# A minibinder against a COQ10 START domain protein

The starting design was a helical minibinder of 63 residues, lying across the β-strands of a coenzyme Q-binding protein COQ10 START domain-containing protein from a Verrucomicrobiota bacterium. All structures here were modeled, so every effect on binding is a prediction rather than a measurement.

Target sequence: MSAAQGSIVVSAPVGDVYRQWLRVEDFPKFMPAVKEVQKIDGGHFAIVISFNGKRHEGVLEIMLRAPERRLAWRALAGGASNYLASGVVSFTSHPNRSTCVILKICPGFNGSVSRRMHSYLRNFKRFMEHPSNRASENPSPAQ

Starting design: MTDREKAFEDIRRKGFSASRLRTFLLAFPDDPGILDAVREILARYGEAIGPDAEIFRRFLREN

Backbone model:
Amino acid sequence: MSAAQGSIVVSAPVGDVYRQWLRVEDFPKFMPAVKEVQKIDGGHFAIVISFNGKRHEGVLEIMLRAPERRLAWRALAGGASNYLASGVVSFTSHPNRSTCVILKICPGFNGSVSRRMHSYLRNFKRFMEHPSNRASENPSPAQ
Amino acid sequence: MTDREKAFEDIRRKGFSASRLRTFLLAFPDDPGILDAVREILARYGEAIGPDAEIFRRFLREN
């Protein structure tokens, strides 16, 4: 199975971008294929994903946390050997307090994810660049 | 420890599985030491990994 890869530059500091990707429960806000997420513990999340009109229930496990550099995860469906996907997101700082986000997904199903990948990255950029969605922790306005 | 070394140590502690080994390779395909690391892992842990070690052997053949 081939991996899809894409990148985008987000006008936000790398720390903020990294911390947002740790919030797996927010994935549905920018990855429409992820329909539901419920945290089980600090590294495991119950998820529902949809593709080709079919819903799949599974568990996402965070496999790598490299602060401000990289996150990796895998997702398995109901049975322990039913592979849904792996994902890796990498971050590099760019000028003007921006971050290059590189997303790589290897799906367990046949099908091109390349077009969806670009859309997910655009959605993530919009999410991060609209203050109403998630406040940055650097400026901690009155809470 | 490098990010790659930390990731593999986590897999070793949690248990080897096909999906974890595939994710490991996905995360580090352009790491300059990845080929040597995979060879070393197979030498040290190939028996413990079992049949899923073929994921790493295939990676070496294709890269």

Binder helix 2 supplied most of the interface. Its S19 and R20 met a patch formed by target E61, M63, R74 and Y83, while its T23 rested on target M63 and S86. Farther along, binder L26 lay against target S86, G87, V88, K104 and C106, and binder A27 and F28 sat by target R70. Helix 1 contributed D3, I11 and K14, and the loop between these helices contributed S17.

Each variant was made from the working design, meaning the best design up to that point, and was compared with it.

## Helix 2 and its neighbors

D10Q with S19T ranked far lower than the starting design. Binder S19 had hydrogen-bonded to target R74 and rested against target Y83, whereas binder D10 only grazed target M63. Threonine keeps the hydroxyl but adds a methyl group. The variant had no reliable pose to show whether that bulk or the loss of the aspartate's charge mattered.

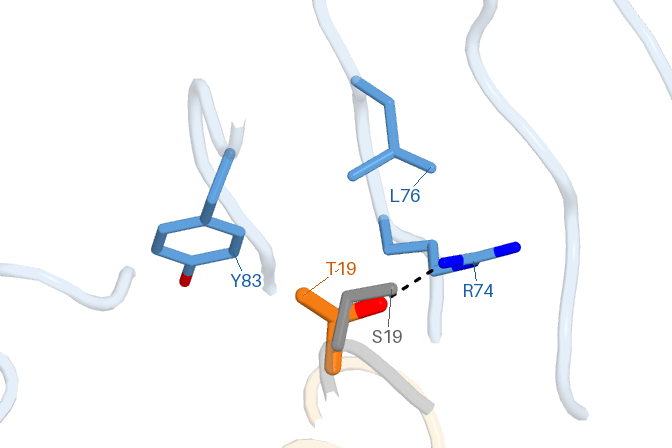
Binder S19T beside target R74, L76 and Y83, with the old side chain in gray, the new one in orange and target residues in blue. Here and below, any dashes link polar atoms that lie close in one sampled model; some don't hold up in repeat predictions, and the text doesn't count them.

Pairing D3L with R20W gave a large predicted loss. Binder D3 had formed a salt bridge with target R69, and binder R20 with target E61. Neither leucine nor tryptophan can supply those charges, a plausible cause, although the new side chains could not be placed with confidence.

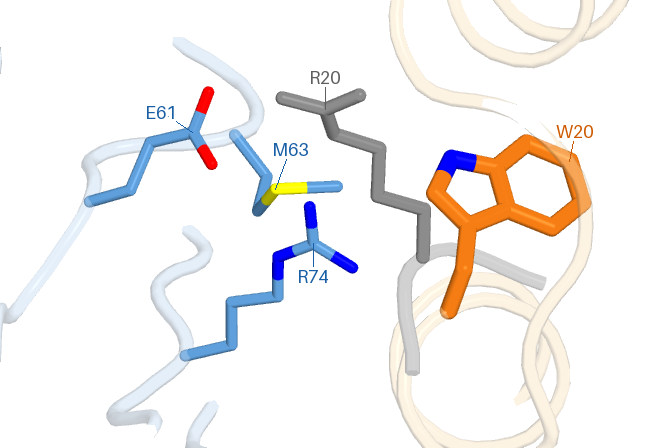
Binder R20W with target E61, M63 and R74.

R20V and T23E together were computed to be strongly unfavorable. Valine lacks the reach and charge that binder R20 had offered target E61. Glutamate brought a longer, charged side chain to where binder T23 had lain on target M63 and hydrogen-bonded to target S86. The binding geometry was uncertain, and either mutation could have been responsible.

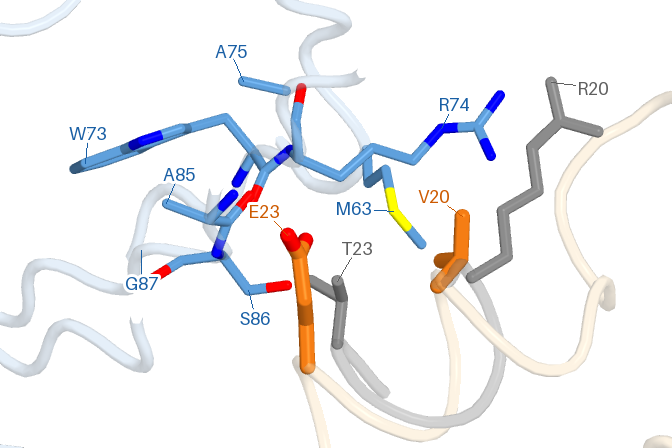
Binder T23E and R20V laid onto the earlier design's pose, near target M63, W73, R74 and S86.

The predicted effect of T23I with A48R was negative. Isoleucine is branched like threonine but has no hydroxyl for target S86. Binder A48, in helix 3, had made no lasting contact with the target, so position 23 seemed the likelier cause, though no dependable pose supported that inference.

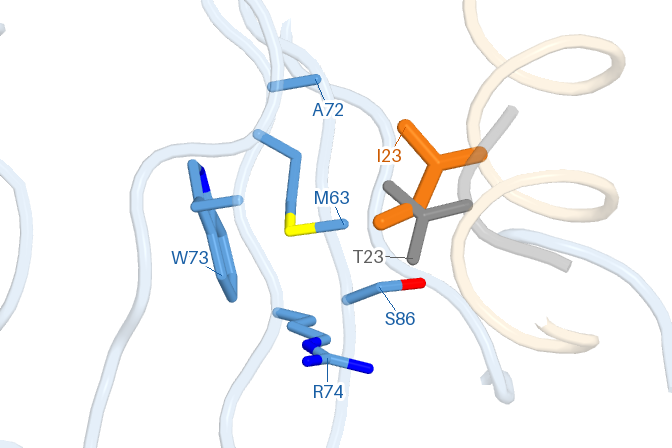
Binder T23I among target M63, A72, W73, R74 and S86.

I11V plus F28W was predicted to destabilize the complex. Binder I11 had leaned on target M63, and binder F28 on target L64 and R70. Both positions stayed hydrophobic, one shrinking and the other growing, so shape may have mattered at either site. The new packing could not be established.

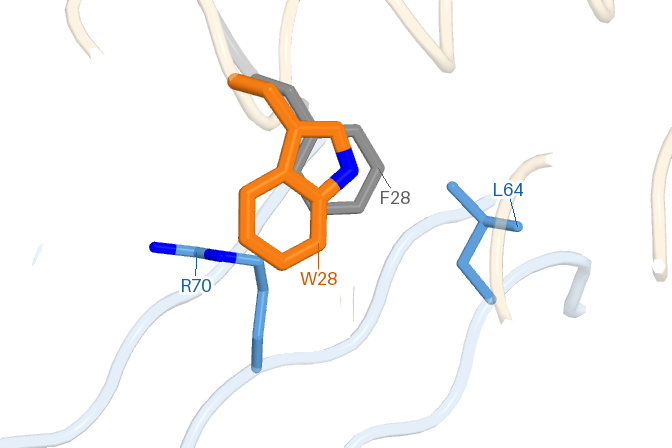
Binder F28W next to target L64 and R70.

A variant carrying R20Y and T23Y ranked far below the working design. The original side chains had both rested on target M63 from successive turns of helix 2. Aromatic rings may have crowded that space, and tyrosine could not replace the salt bridge to target E61, but no clear pose emerged.

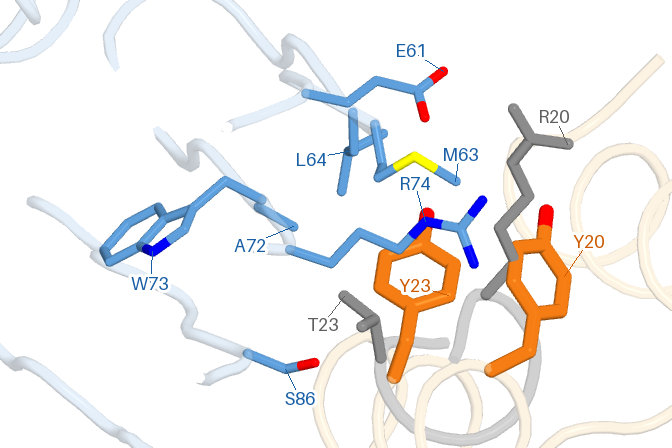
Binder T23Y and R20Y with target E61, M63, R74 and S86.

For R20H with F28M, the predicted loss was large. Histidine is shorter than arginine and mostly neutral, making it a poorer partner for target E61. Methionine lacks the flat ring that binder F28 had set against target L64 and R70. Both were possible costs in a variant whose placement remained uncertain.

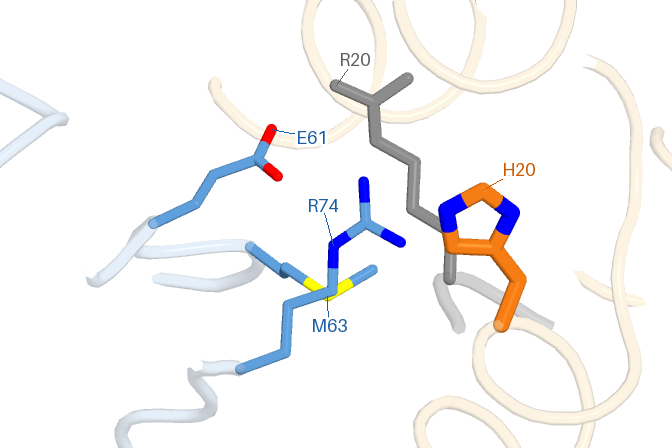
Binder R20H near target E61, M63 and R74.

S17Q combined with T23S was computed to be unfavorable. Binder S17 had hydrogen-bonded to target R74, and glutamine carries its polar group farther out. Serine at position 23 retains a hydroxyl but gives up the methyl group that may have helped cover target M63. Without a trustworthy pose, neither explanation could be checked.

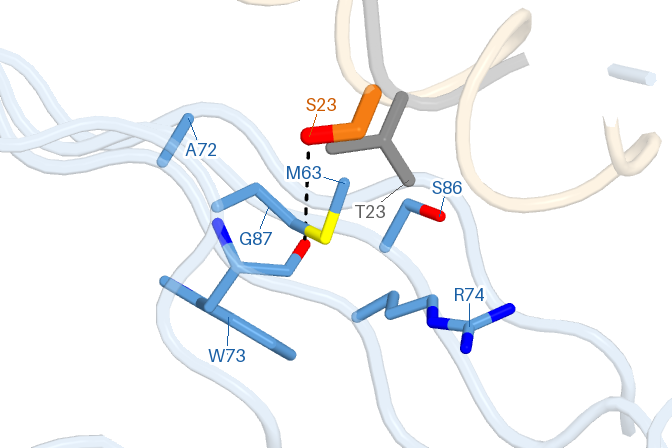
Binder T23S beside target M63, R74, S86 and G87.

## Helix 1 and the start of helix 2

K14G with S19N had a strongly negative predicted effect. Glycine removed the side chain that had formed a salt bridge with target E61, and it also tends to loosen helices. Asparagine may have fitted less well than binder S19 between target R74 and Y83, although the new contacts were unresolved.

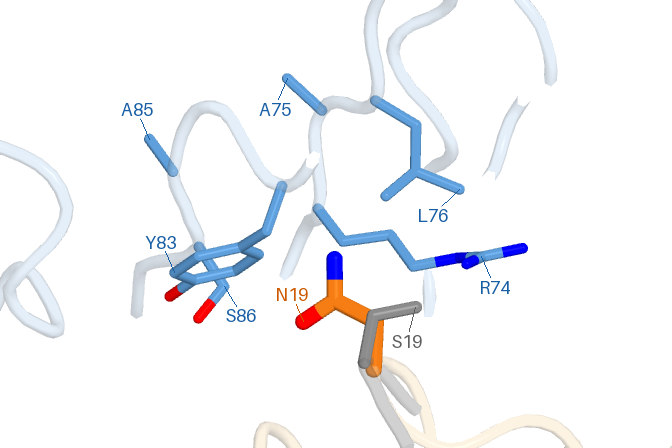
Binder S19N with target R74, L76, Y83 and S86.

D10N and S19T ranked lower than the working design. The mutations altered a marginal contact with target M63 and the hydroxyl-bearing side chain at target R74, and no reliable pose resulted. The loss was smaller than with D10Q and S19T, a difference the contacts did not explain.

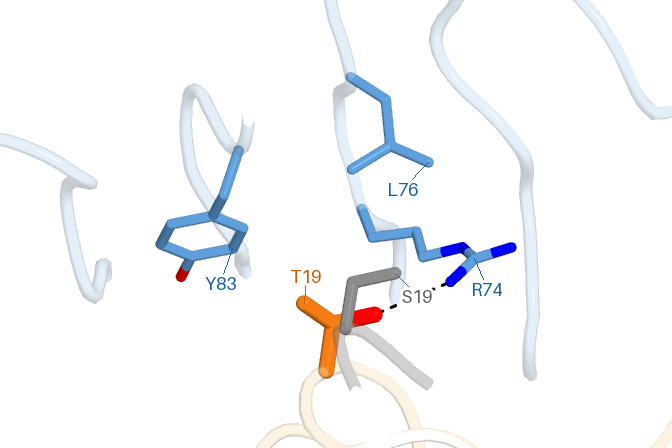
Binder S19T near target R74, L76 and Y83.

Together, D3Q and R20I were predicted to destabilize the complex greatly. They removed the charges that had paired with target R69 and E61, and the binder could not be placed reliably. Every replacement of binder R20 had accompanied a large loss, suggesting a need for its length and positive charge, though it was never mutated alone.

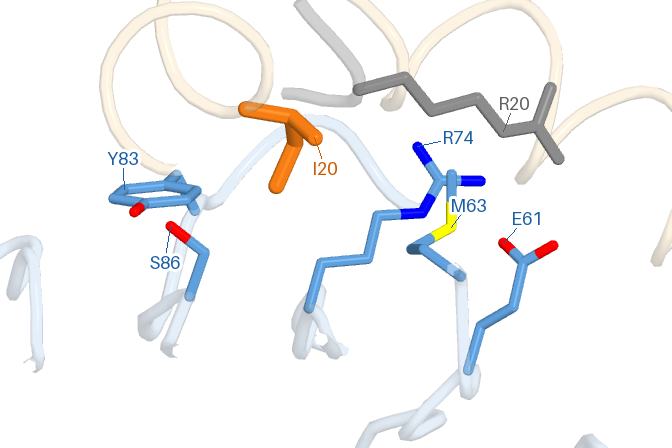
Binder R20I among target E61, M63, R74, Y83 and S86.

K14A with S19F produced a large predicted loss. Alanine suits a helix but cannot form a salt bridge with target E61. Phenylalanine put a bulky ring in place of the hydroxyl that had bonded to target R74. Lost polar contacts or crowding could have explained the result, but the pose was doubtful.

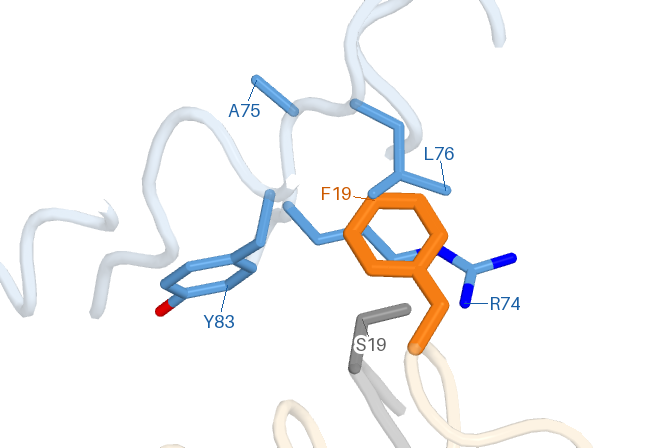
Binder S19F beside target R74, A75, L76 and Y83.

The combination of D3N and K14S was computed to be unfavorable. Both side chains remained polar but lost the charges that had tied helix 1 to target R69 and E61. Although no firm pose was obtained, this suggested that polarity could not stand in for charge at one or both sites. The starting design remained the working design.

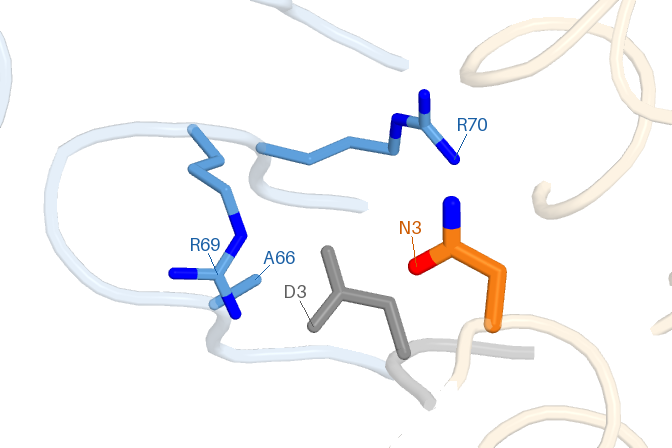
Binder D3N laid onto the earlier design's pose, with target A66, R69 and R70.

## Helix 2 and its flanking loops

P29R with D52N ranked far higher and became the working design. Binder position 29 only brushed target K104 before and after, and position 52, in helix 4, had no persistent target contact in either form. The new interactions appeared elsewhere, as salt bridges from binder D30 to target K104 and from binder D31 to target R70. Replacing the rigid proline may have let the loop turn its aspartates toward those basic residues. D52N could also have contributed through the binder's fold or overall charge, and both mutations were carried forward.

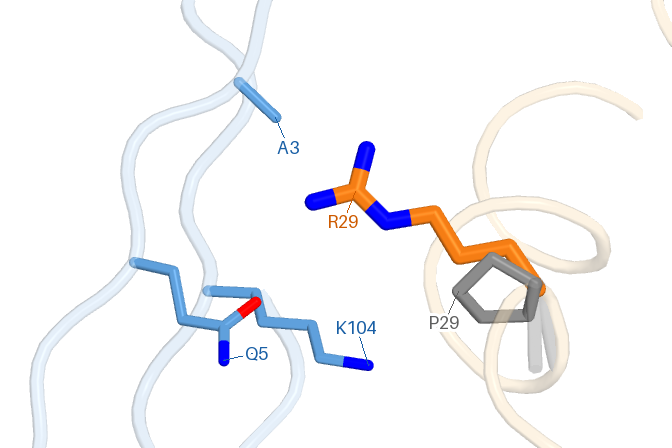
Binder P29R with target A3, Q5 and K104.

On that background, T23I with R29E gave a predicted loss. Binder E29 gained a salt bridge with target K104, while binder I23 still lay against target M63 and S86 but lost the hydrogen bond to the latter. Binder I11 also lost contact with target M63, and binder L26 with target S86 and G87. The larger isoleucine may have disturbed the seating of the helices by more than the new salt bridge could repay, consistent with the earlier T23I variant. Neither mutation was kept.

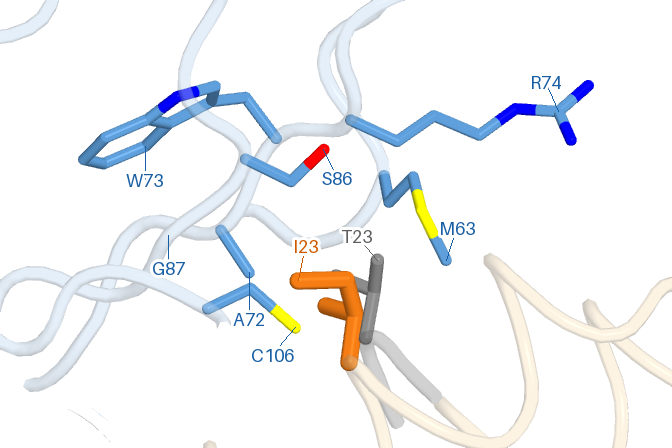
Binder T23I among target M63, R74, S86, G87 and C106.

The predicted effect of S19T with D31E was strongly negative. Binder T19 preserved both the hydrogen bond to target R74 and the contact with target Y83. Binder E31, despite keeping the negative charge, lost the salt bridge and only skimmed target R70. This suggested that side-chain length mattered at position 31. However, every variant containing S19T had ranked lower, so a cost from threonine could not be excluded.

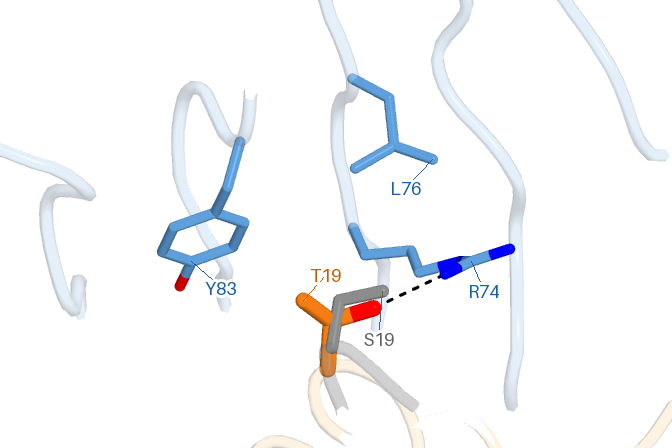
Binder S19T alongside target R74, L76 and Y83.

S17V plus D30T was computed to be highly unfavorable. Valine gave up the hydrogen bond to target R74, and threonine gave up the salt bridge to target K104, each leaving only a glancing contact. The loss probably reflected weaker polar anchoring at one or both ends of helix 2, and the working design stayed as it was.

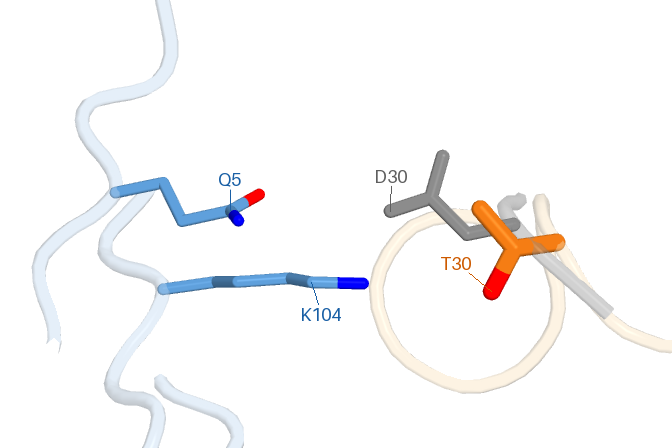
Binder D30T near target Q5 and K104.

S17E with I49M brought a predicted gain, and both mutations were kept. Binder E17 formed a salt bridge with target R74 where serine had made a hydrogen bond. An acidic group plausibly suited this spot because target R74 also lay close to the positive charge of binder R20. Neutral glutamine and valine, present in lower-ranking variants, could not have offset that repulsion. Binder position 49, in helix 3, made no sustained target contact before or after, but an indirect contribution remained possible.

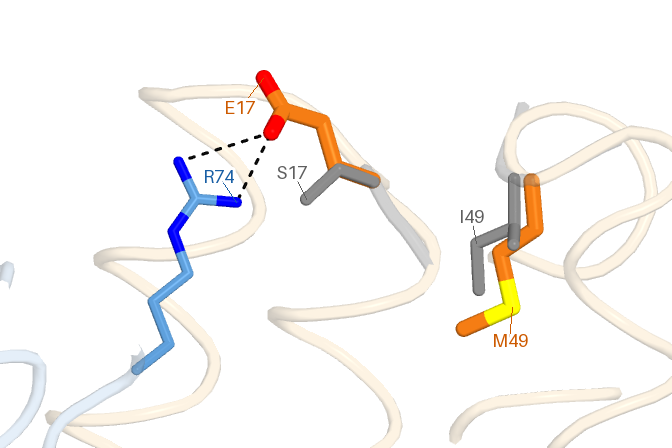
Binder S17E and I49M, shown with target R74.

## The whole interface

The best design overall carried S17E, P29R, I49M and D52N. It ranked far higher than the starting design, and its interface was predicted with confidence.

Final design: MTDREKAFEDIRRKGFEASRLRTFLLAFRDDPGILDAVREILARYGEAMGPNAEIFRRFLREN

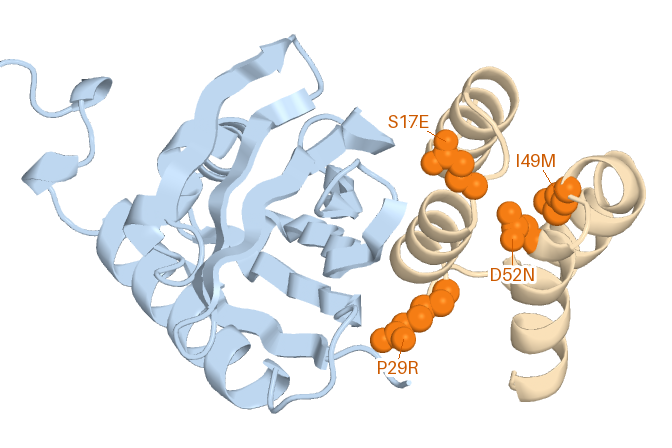
The whole final complex, with the target in pale blue, the binder in pale orange and side chains that differ from the start as orange spheres.

The predictions favored keeping the original contact face of helix 2. Binder T23 offered a compact shape for target M63 and a hydroxyl for target S86, and binder S19 offered a small polar side chain at target R74 and Y83. Hydrophobic packing came from binder I11 on target M63 and binder F28 on target L64 and R70. Binder L26 and A27 covered target V88, with A27 also making a backbone hydrogen bond to target R70, though neither was varied.

Around that center, the predictions favored complementary charges. Basic binder residues K14 and R20 paired with target E61. Acidic binder residues D3, E17, D30 and D31 paired with target R69, R74, K104 and R70, respectively. The D30 and D31 pairings appeared once P29R and D52N were in place. Binder R29 itself ended up near the like charge of target K104, so any benefit may have come from removing proline more than from adding arginine.

The predictions disfavored variants that neutralized these salt bridges, enlarged position 19, replaced T23, lengthened D31 or reshaped I11 and F28. Because mutations always came in pairs, these preferences for individual positions remain inferences. Overall, the favored binder had a closely fitting central helix, basic side chains reaching target E61, and acidic loops at both ends of that helix.